# A nanobody against a Flavobacterium sorting-domain protein

The target is a secretion system C-terminal sorting domain-containing protein from Flavobacterium aurantiibacter, and the sequence used may be a single domain of it.

Target sequence: MRFQAENLSTTEVFSNESVLVKKSENLLKVQSELHEITTVEIFDIQGRLIDKKRGLNAREVTFSLSNITQVLLVKVTSNTGATATKKMIW

The binder is a nanobody (VHH) of 118 residues.

Starting sequence: QVKLEESGGGLVQAGGSLRLSCAASGSTSRIDSMGWFRQAPGKEREFVADIIVRIGRTYYADSVKGRFTIYRDNYKNTVYLQMNSLKPEDTAVYYCNADIYSYNDMYWGQGTQVTVSS

Predicted starting complex, target first:
Amino acid sequence: MRFQAENLSTTEVFSNESVLVKKSENLLKVQSELHEITTVEIFDIQGRLIDKKRGLNAREVTFSLSNITQVLLVKVTSNTGATATKKMIW
Amino acid sequence: QVKLEESGGGLVQAGGSLRLSCAASGSTSRIDSMGWFRQAPGKEREFVADIIVRIGRTYYADSVKGRFTIYRDNYKNTVYLQMNSLKPEDTAVYYCNADIYSYNDMYWGQGTQVTVSS
């Protein structure tokens, strides 16, 4: 799996392993190890936008979300333009 | 393509107010959000405020929260930035920006100067 990853993951240095998404009460926290975050978009499983923040320059971004249990897709964009998408149960 | 036209900048004393306008024209149906950035001389451009068109959610840079309000006129494809309690630190060129859904692309206005004198 990893023996060819360098060519496939050049634009994916900003990956699931470098981005952490966690829940604390009604707060969704997004943290980045490698690069500053410029945009975070949060979608439900139907692809509907729940919330978004752009114009960021931060290693940590926080959202206050309602307590509706659902699967979220969290798309995180770095200052290099690379993206990572995390799936989580809210 | 989208064109953005800012207006409403000017000179104002500290504590004063200004309202900026940004009118969008062209292929506006794919605009996901519209917002404001600013750049002071010798500094990097920084985020000010944004509004998500479909859901009306707004958010602000910490430095302007409580003083600035962004809102949209749905009938005119126009976004406004009401700036109250202005400080000399708010002096900058203010740029309107439209983020385009599905293309990871954005459009910038030419900017409007805001100068806050002490």
């Amino acid at each position: 799996m990893r023996f060819q990853a360098e060519n496939l993951s050049t634009t994916e240095v900003f990956s699931n392993e470098s981005v952490l998404v966690k829940k604390s009460e009604n707060l969704l926290k997004v943290q980045s190890e490698l690069h500053e975050i410029t945009t975070v978009e949060i979608f439900d499983i139907q692809g509907r936008l729940i919330d978004k923040k752009r114009g960021l320059n931060a290693r940590e971004v926080t959202f206050s979300l309602s307590n509706i249990t659902q699967v979220l897709l969290v798309k995180v964009t770095s200052n290099t333009g690379a993206t990572a998408t995390k799936k989580m149960i809210w | 393509q989208v064109k953005l036209e800012e207006s409403g900048g000017g000179l104002v004393q500290a504590g004063g107010s200004l309202r900026l306008s940004c009118a969008a024209s062209g292929s506006t149906s794919r605009i996901d959000s519209m917002g404001w950035f600013r750049q002071a001389p010798g500094k990097e451009r920084e985020f000010v405020a944004d509004i998500i068109v479909r859901i009306g959610r707004t958010y602000y840079a910490d430095s302007v929260k409580g003083r600035f309000t962004i809102y949209r006129d749905n009938y005119k494809n126009t976004v406004y930035l009401q700036m109250n309690s202005l400080k000399p630190e708010d002096t900058a060129v203010y740029y309107c920006n439209a983020d385009i859904y599905s293309y990871n692309d954005m459009y910038w206005g030419q900017g409007t100067q805001v100068t806050v004198s002490s």

The site centers on target residues 47 to 56, where a loop carrying R48 and L49 leads into a strand running through I50, D51, K52, K53 and R54. Numbering is sequential along each chain and follows no antibody scheme. All structures and outcomes here are computed, so each statement about binding is a prediction from a modeled interface.

In the starting model, binder D32 and D99 form salt bridges with target K52, binder D50 with target R54, and binder R57 with target D51. Each mutant is built on the working design, the best so far, and compared with it.

## CDR1 and CDR2 along the loop and strand

The first mutant combines S33T in CDR1 with R54S in CDR2, and it ranks about level with the starting design. Binder S33 hydrogen-bonds to target K52 and R54, whereas T33 simply rests against target R54. Binder R54 hydrogen-bonds to the backbone of target L49, while the shorter serine finds no lasting partner.

The pose also shifts. Binder Y59 exchanges its contacts with target R54 for a hydrogen bond to target D51, binder F37 leaves target G55, and binder D99 gains a salt bridge to target R54. Gains and losses may cancel, and neither substitution is kept.

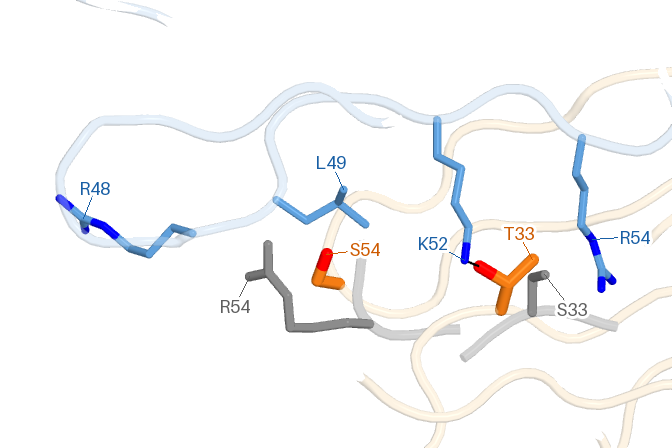
S33T and R54S near target R48, L49, K52 and R54, with old side chains in gray, new ones in orange and target residues in blue. Only one of the repeated predictions is pictured each time, with dashes for its possible hydrogen bonds; the description keeps to bonds found in a majority of the models.

D32S with S33D moves the CDR1 acid along by one position and is predicted to be helpful. Binder D32 pairs only with target K52, but D33 lies against that lysine and forms salt bridges with both it and target R54, replacing the hydrogen bonds of S33. The new S32 only grazes target L49 and K52. Elsewhere, binder Y101 gains contact with target L49 and binder F37 loses target G55. A carboxylate seems better placed between the two basic side chains, although the substitutions are not tested separately. Both enter the working design.

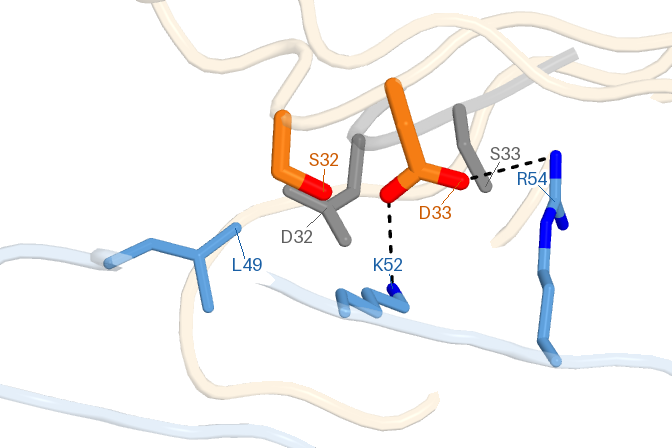
D32S and S33D beside target L49, K52 and R54.

With R57M in CDR2 and N97T in CDR3, the nanobody ranks far lower. In the working design, binder R57 lies along target D51 and forms a salt bridge with it, while binder N97 hydrogen-bonds to target R54. The mutant cannot be placed reliably, so its contacts are unknown. Methionine lacks the charge to pair with an aspartate, and threonine has less reach than asparagine, so either could be responsible. Both are discarded.

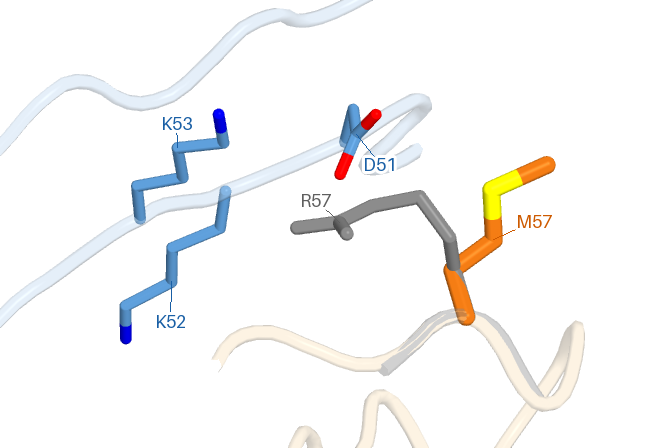
R57M near target D51, K52 and K53, with the mutant laid onto the earlier design's pose.

I55T, in CDR2, is expected to give a stronger binder. The isoleucine hardly reaches target I50, whereas threonine settles against it. Other contacts appear too: binder F47 with target R54, binder I52 with target L49, and binder R54 with target R48. The backbone hydrogen bond between binder N97 and target R54 is lost. A smaller, more polar side chain may let CDR2 sit closer to the strand. T55 is carried forward.

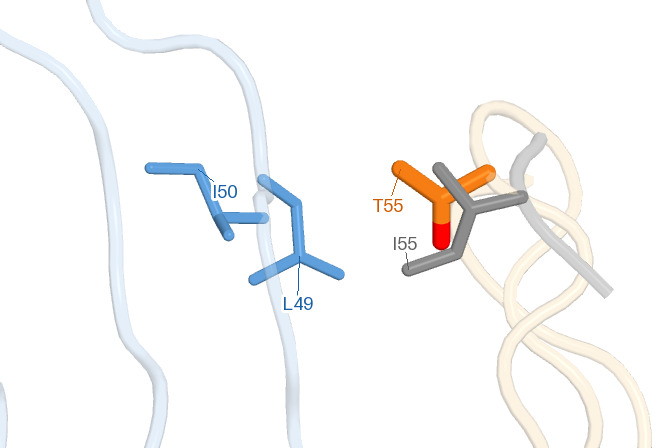
I55T next to target L49 and I50.

The CDR2 substitution Y59N is predicted to be very harmful. Binder Y59 spans target K53 and L56, and asparagine keeps only the contact with K53. An aromatic ring can cover both the hydrocarbon part of a lysine and a nearby leucine, and the short amide probably offers too little surface to do so. Y59 stays.

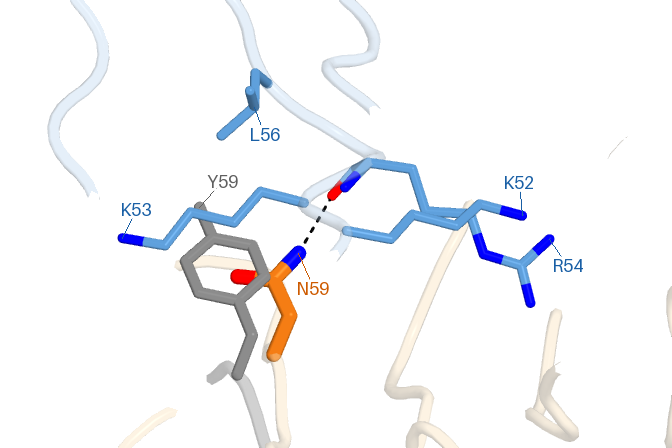
Y59N facing target K52, K53, R54 and L56.

Pairing R57Q in CDR2 with Y103E in CDR3 gives a mutant that ranks much lower. Binder R57 at this stage holds target D51 through packing and a salt bridge, and it hydrogen-bonds to the backbone of target S64. Binder Y103 rests on target E41. No dependable pose emerges for the mutant. Glutamine gives up the positive charge, and glutamate could be repelled by target E41. Both mutants that remove R57 fare badly, which suggests that it matters, but each carries a second substitution. The working design is unchanged.

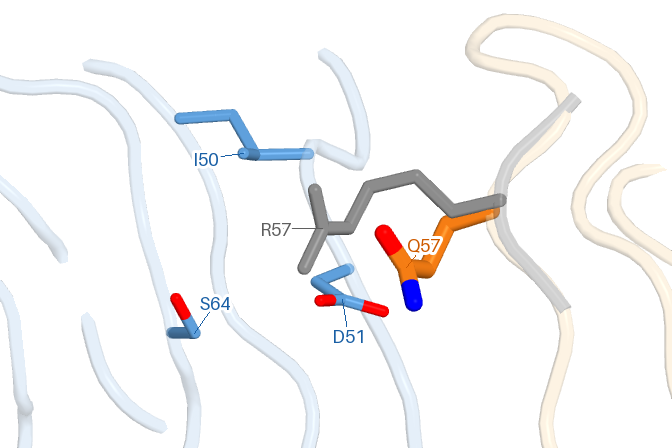
R57Q near target I50, D51 and S64, with the mutant superimposed on the earlier design's pose.

## Around target K52 and R54

D33Q, alone in CDR1, is expected to make a much weaker binder. Binder D33 forms salt bridges with target K52 and R54, and with glutamine in its place the model finds no convincing pose. The lost charge is the likely cause, though the extra length may contribute. This agrees with the earlier gain when aspartate arrives here along with D32S. D33 is retained.

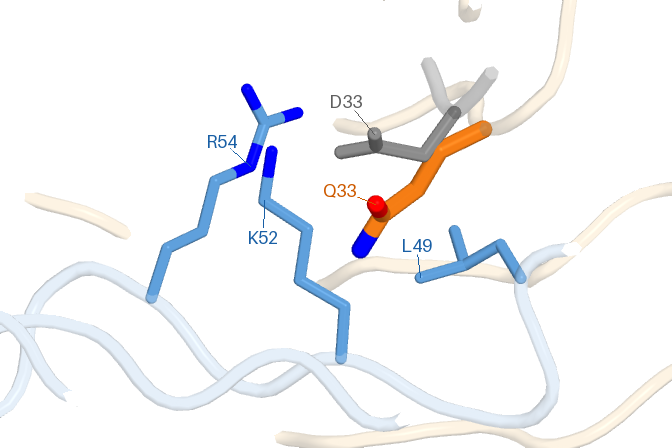
D33Q with target L49, K52 and R54.

The CDR3 mutant D99N ranks higher. Binder D99 has salt bridges to target K52 and R54, and asparagine only brushes those residues. Elsewhere, binder R54 gains a salt bridge with target D44, and binder Y101 gains a hydrogen bond to the backbone of target L49.

One reading is that binder D33 and D50 already satisfy the basic pair, so another carboxylate costs more in repulsion and lost hydration than it returns. A salt bridge seen in a model need not be a net benefit. N99 joins the working design.

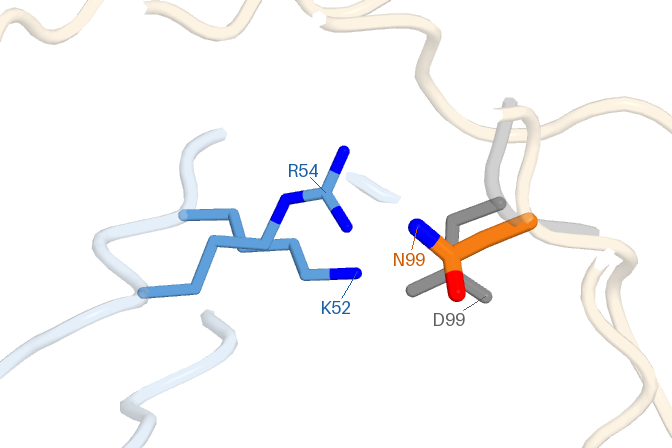
D99N beside target K52 and R54.

G35A, at the end of CDR1, is predicted to be strongly harmful. Glycine and alanine both make only marginal contact with target R54, so the contacts do not explain the drop. There may be no room for a methyl group, or the backbone may need the flexibility of glycine. G35 stays.

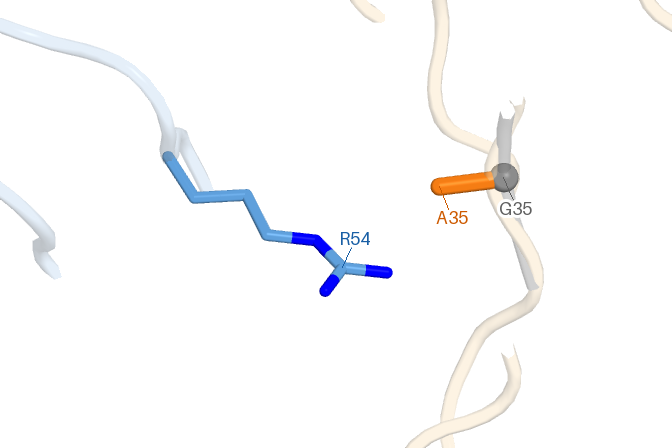
G35A near target R54.

## The target loop and the CDRs around the site

Substituting R54F in the binder's CDR2 is predicted to be helpful. The arginine forms a salt bridge with target D44 and a hydrogen bond to the backbone of target L49, but it also presses against the like-charged target R48. Phenylalanine gives up the polar contacts and still lies against R48, while binder S32 gains packing with target L49. The benefit plausibly comes from replacing a repulsive charge with a ring that suits an arginine neighbor. Removing the charge may not be enough, since the earlier mutant with serine here, alongside S33T, brings no gain. F54 is adopted.

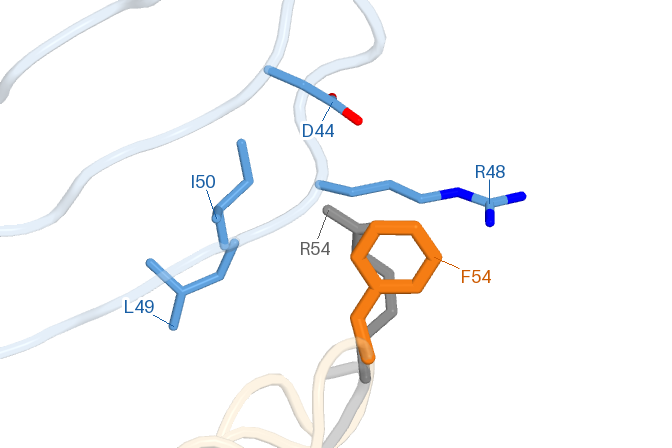
Binder R54F among target D44, R48, L49 and I50.

M34V in CDR1 leaves the ranking about where it is. Both side chains have only a glancing contact with target R54, consistent with a position that contributes little to the interface. The working design keeps M34.

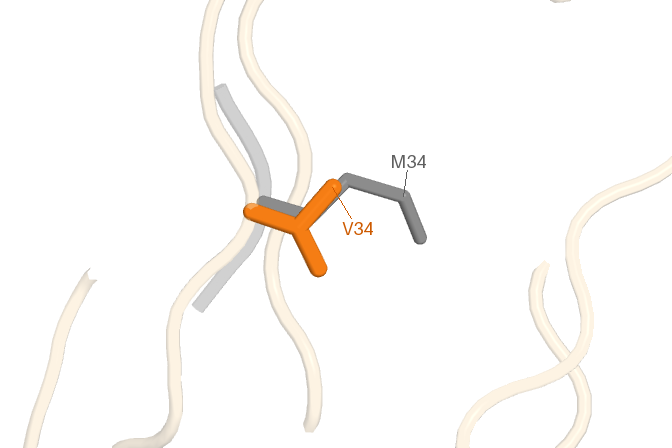
M34V, with no target residue close enough to be drawn.

A mutant carrying Y59D in CDR2 and Y101W in CDR3 is expected to be a far weaker binder. Before the change, binder Y59 covers target K53 and L56, and binder Y101 sits against target F43, R48 and L49, with a hydrogen bond to the L49 backbone. The mutant's pose is too uncertain to read. Given Y59N, losing the ring at position 59 could be sufficient, which leaves the effect of W101 unknown. Both tyrosines remain.

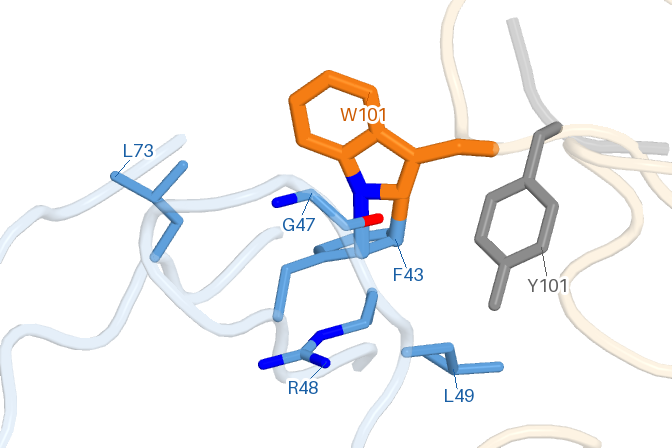
Y101W with target F43, G47, R48, L49 and L73.

D50E lengthens a CDR2 acid by one methylene and ranks far lower. The salt bridge to target R54 survives, but its surroundings change. Binder D33 no longer lies against target K52, binder N97 loses its hydrogen bond to target R54, and binder Y59 leaves target L56 for target D51. The longer side chain appears to keep its ion pair at its neighbors' expense, so D50 is kept.

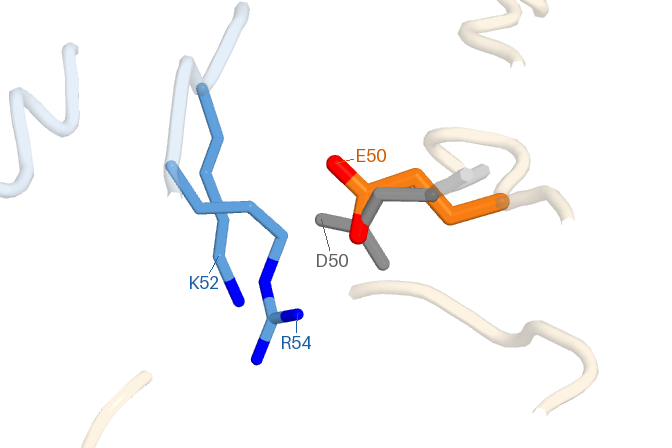
D50E next to target K52 and R54.

## CDR3 and the nonpolar contacts of CDR2

N104E in CDR3 is predicted to be harmless, with no clear benefit. Binder N104 just reaches target K75, and glutamate makes no persistent contact with the target. An opposite charge near a peripheral lysine does not ensure a salt bridge, perhaps because both groups stay hydrated. The substitution is not taken up.

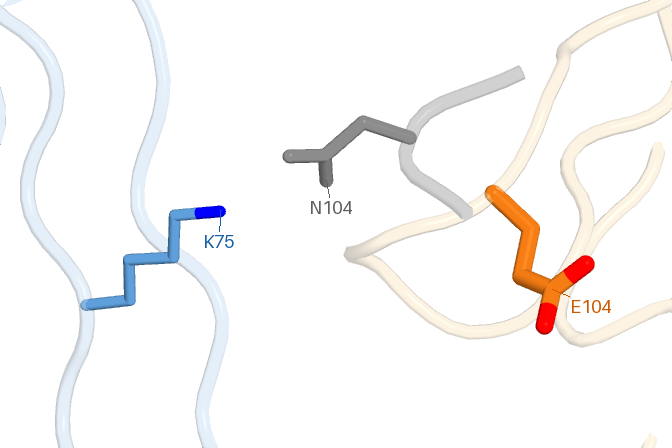
N104E near target K75.

Together, I52V in CDR2 and M106E in CDR3 rank higher. Binder I52 touches target L49, D51 and K52, while valine keeps L49 and D51. Binder position 106 only skims target R54, before and after. These contacts offer no clear reason for the gain. Valine might ease crowding, or glutamate might add a distant attraction to the basic strand, but neither is isolated. Both are carried forward.

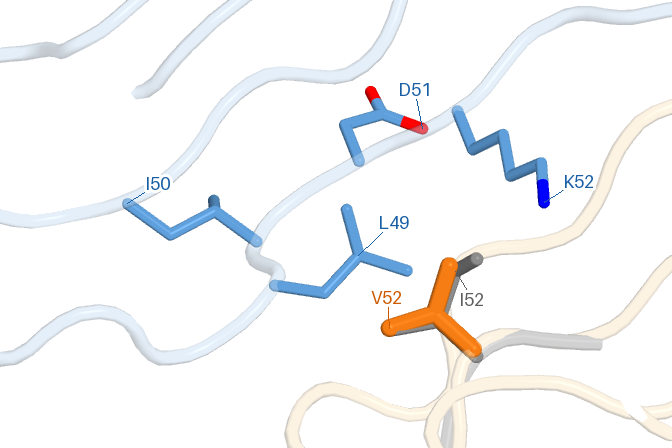
I52V against target L49, I50, D51 and K52.

Combining the reversion V52I with F54L, both in CDR2, is predicted to be harmful. The isoleucine adds target I50 and K52 to the contacts of valine, and leucine meets target R48 as phenylalanine does. However, binder Y101 loses its packing with target R48 and L49 and its hydrogen bond to the L49 backbone. Either substitution could be disturbing how the target loop meets CDR3. V52 and F54 stay.

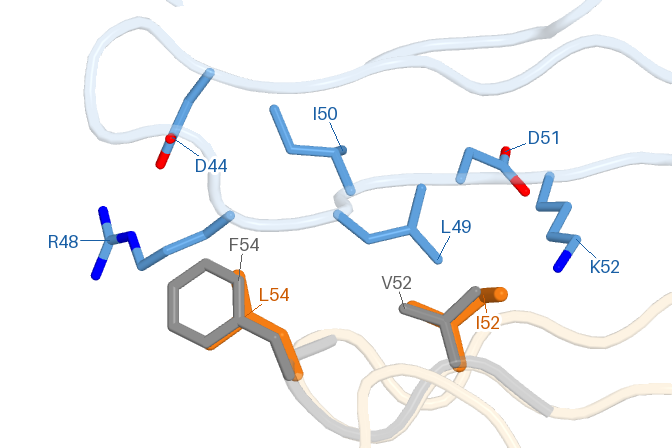
V52I and F54L with target D44, R48, L49, I50, D51 and K52.

The CDR2 mutant Y59W ranks about the same as the working design. Tryptophan preserves the contacts with target K53 and L56, and adds packing and a backbone hydrogen bond at target R54, without a predicted gain. Set beside the asparagine and aspartate mutants, this suggests that the position needs a broad aromatic surface and that tyrosine supplies enough. Y59 is retained.

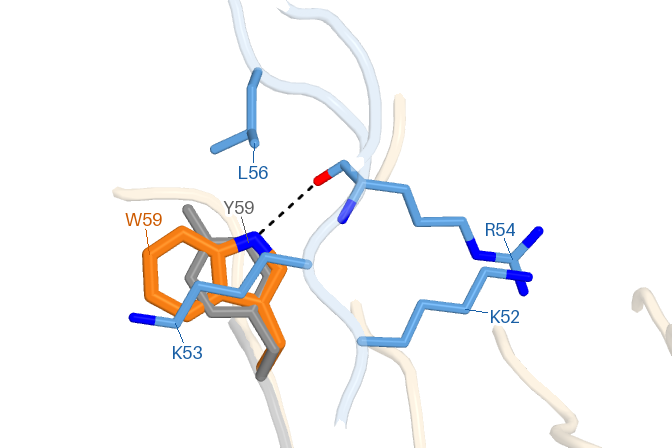
Y59W facing target K52, K53, R54 and L56.

With N99Q in CDR3, the nanobody is expected to bind about as well as before. Where asparagine lightly touches target K52 and R54, glutamine hydrogen-bonds to the former and leans on the latter. The two amides fare alike, which supports the idea that the earlier gain here comes from removing the charge. N99 stays.

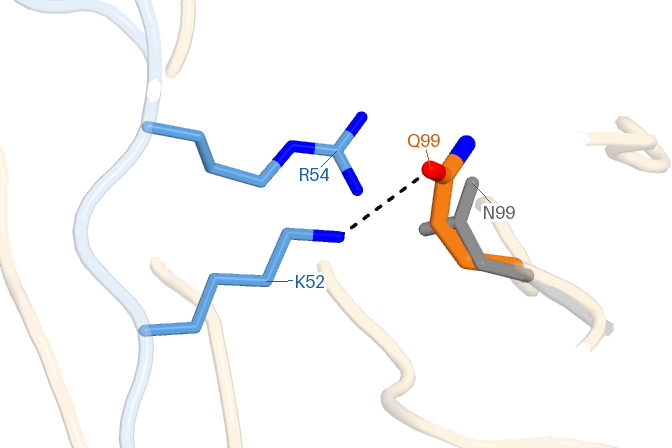
N99Q beside target K52 and R54.

## The whole interface

The best design overall carries D32S, S33D, I52V, R54F, I55T, D99N and M106E. It ranks far higher than the starting nanobody, and its interface is predicted with confidence.

Final sequence: QVKLEESGGGLVQAGGSLRLSCAASGSTSRISDMGWFRQAPGKEREFVADIVVFTGRTYYADSVKGRFTIYRDNYKNTVYLQMNSLKPEDTAVYYCNANIYSYNDEYWGQGTQVTVSS

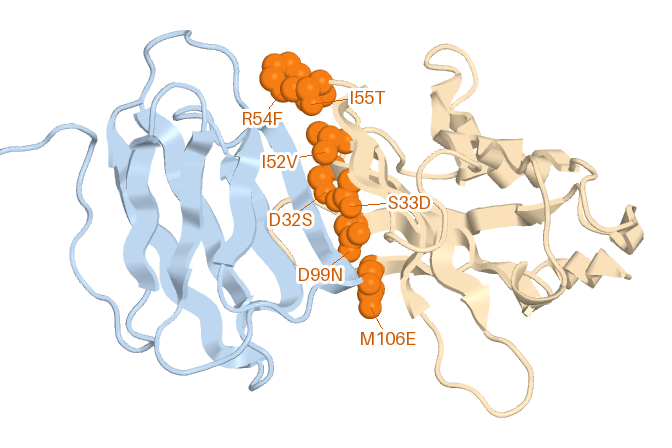
The final complex, with the target in pale blue, the binder in pale orange and side chains that differ from the start as orange spheres.

At target K52 and R54, the predictions favor short, precisely placed acids. Binder D33 pairs with both, and binder D50 pairs with the arginine, which also meets binder N97 and the framework residues F37 and F47. With those acids present, a neutral amide is preferred at binder position 99. Along the same strand, the models favor binder R57 opposite target D51 and an aromatic ring at binder position 59 across target K53 and L56.

Around the target loop, the predictions favor uncharged side chains that fit closely. Binder F54 and Y101 meet target R48, binder S32, V52 and Y101 surround target L49, and binder T55 rests on target I50 and hydrogen-bonds to its backbone.

The predicted changes to avoid in the binder are replacing D33 with a neutral amide, lengthening D50, adding a side chain at G35 and putting a small polar residue at position 59. Removing R57 also looks risky, although that evidence comes only from double mutants.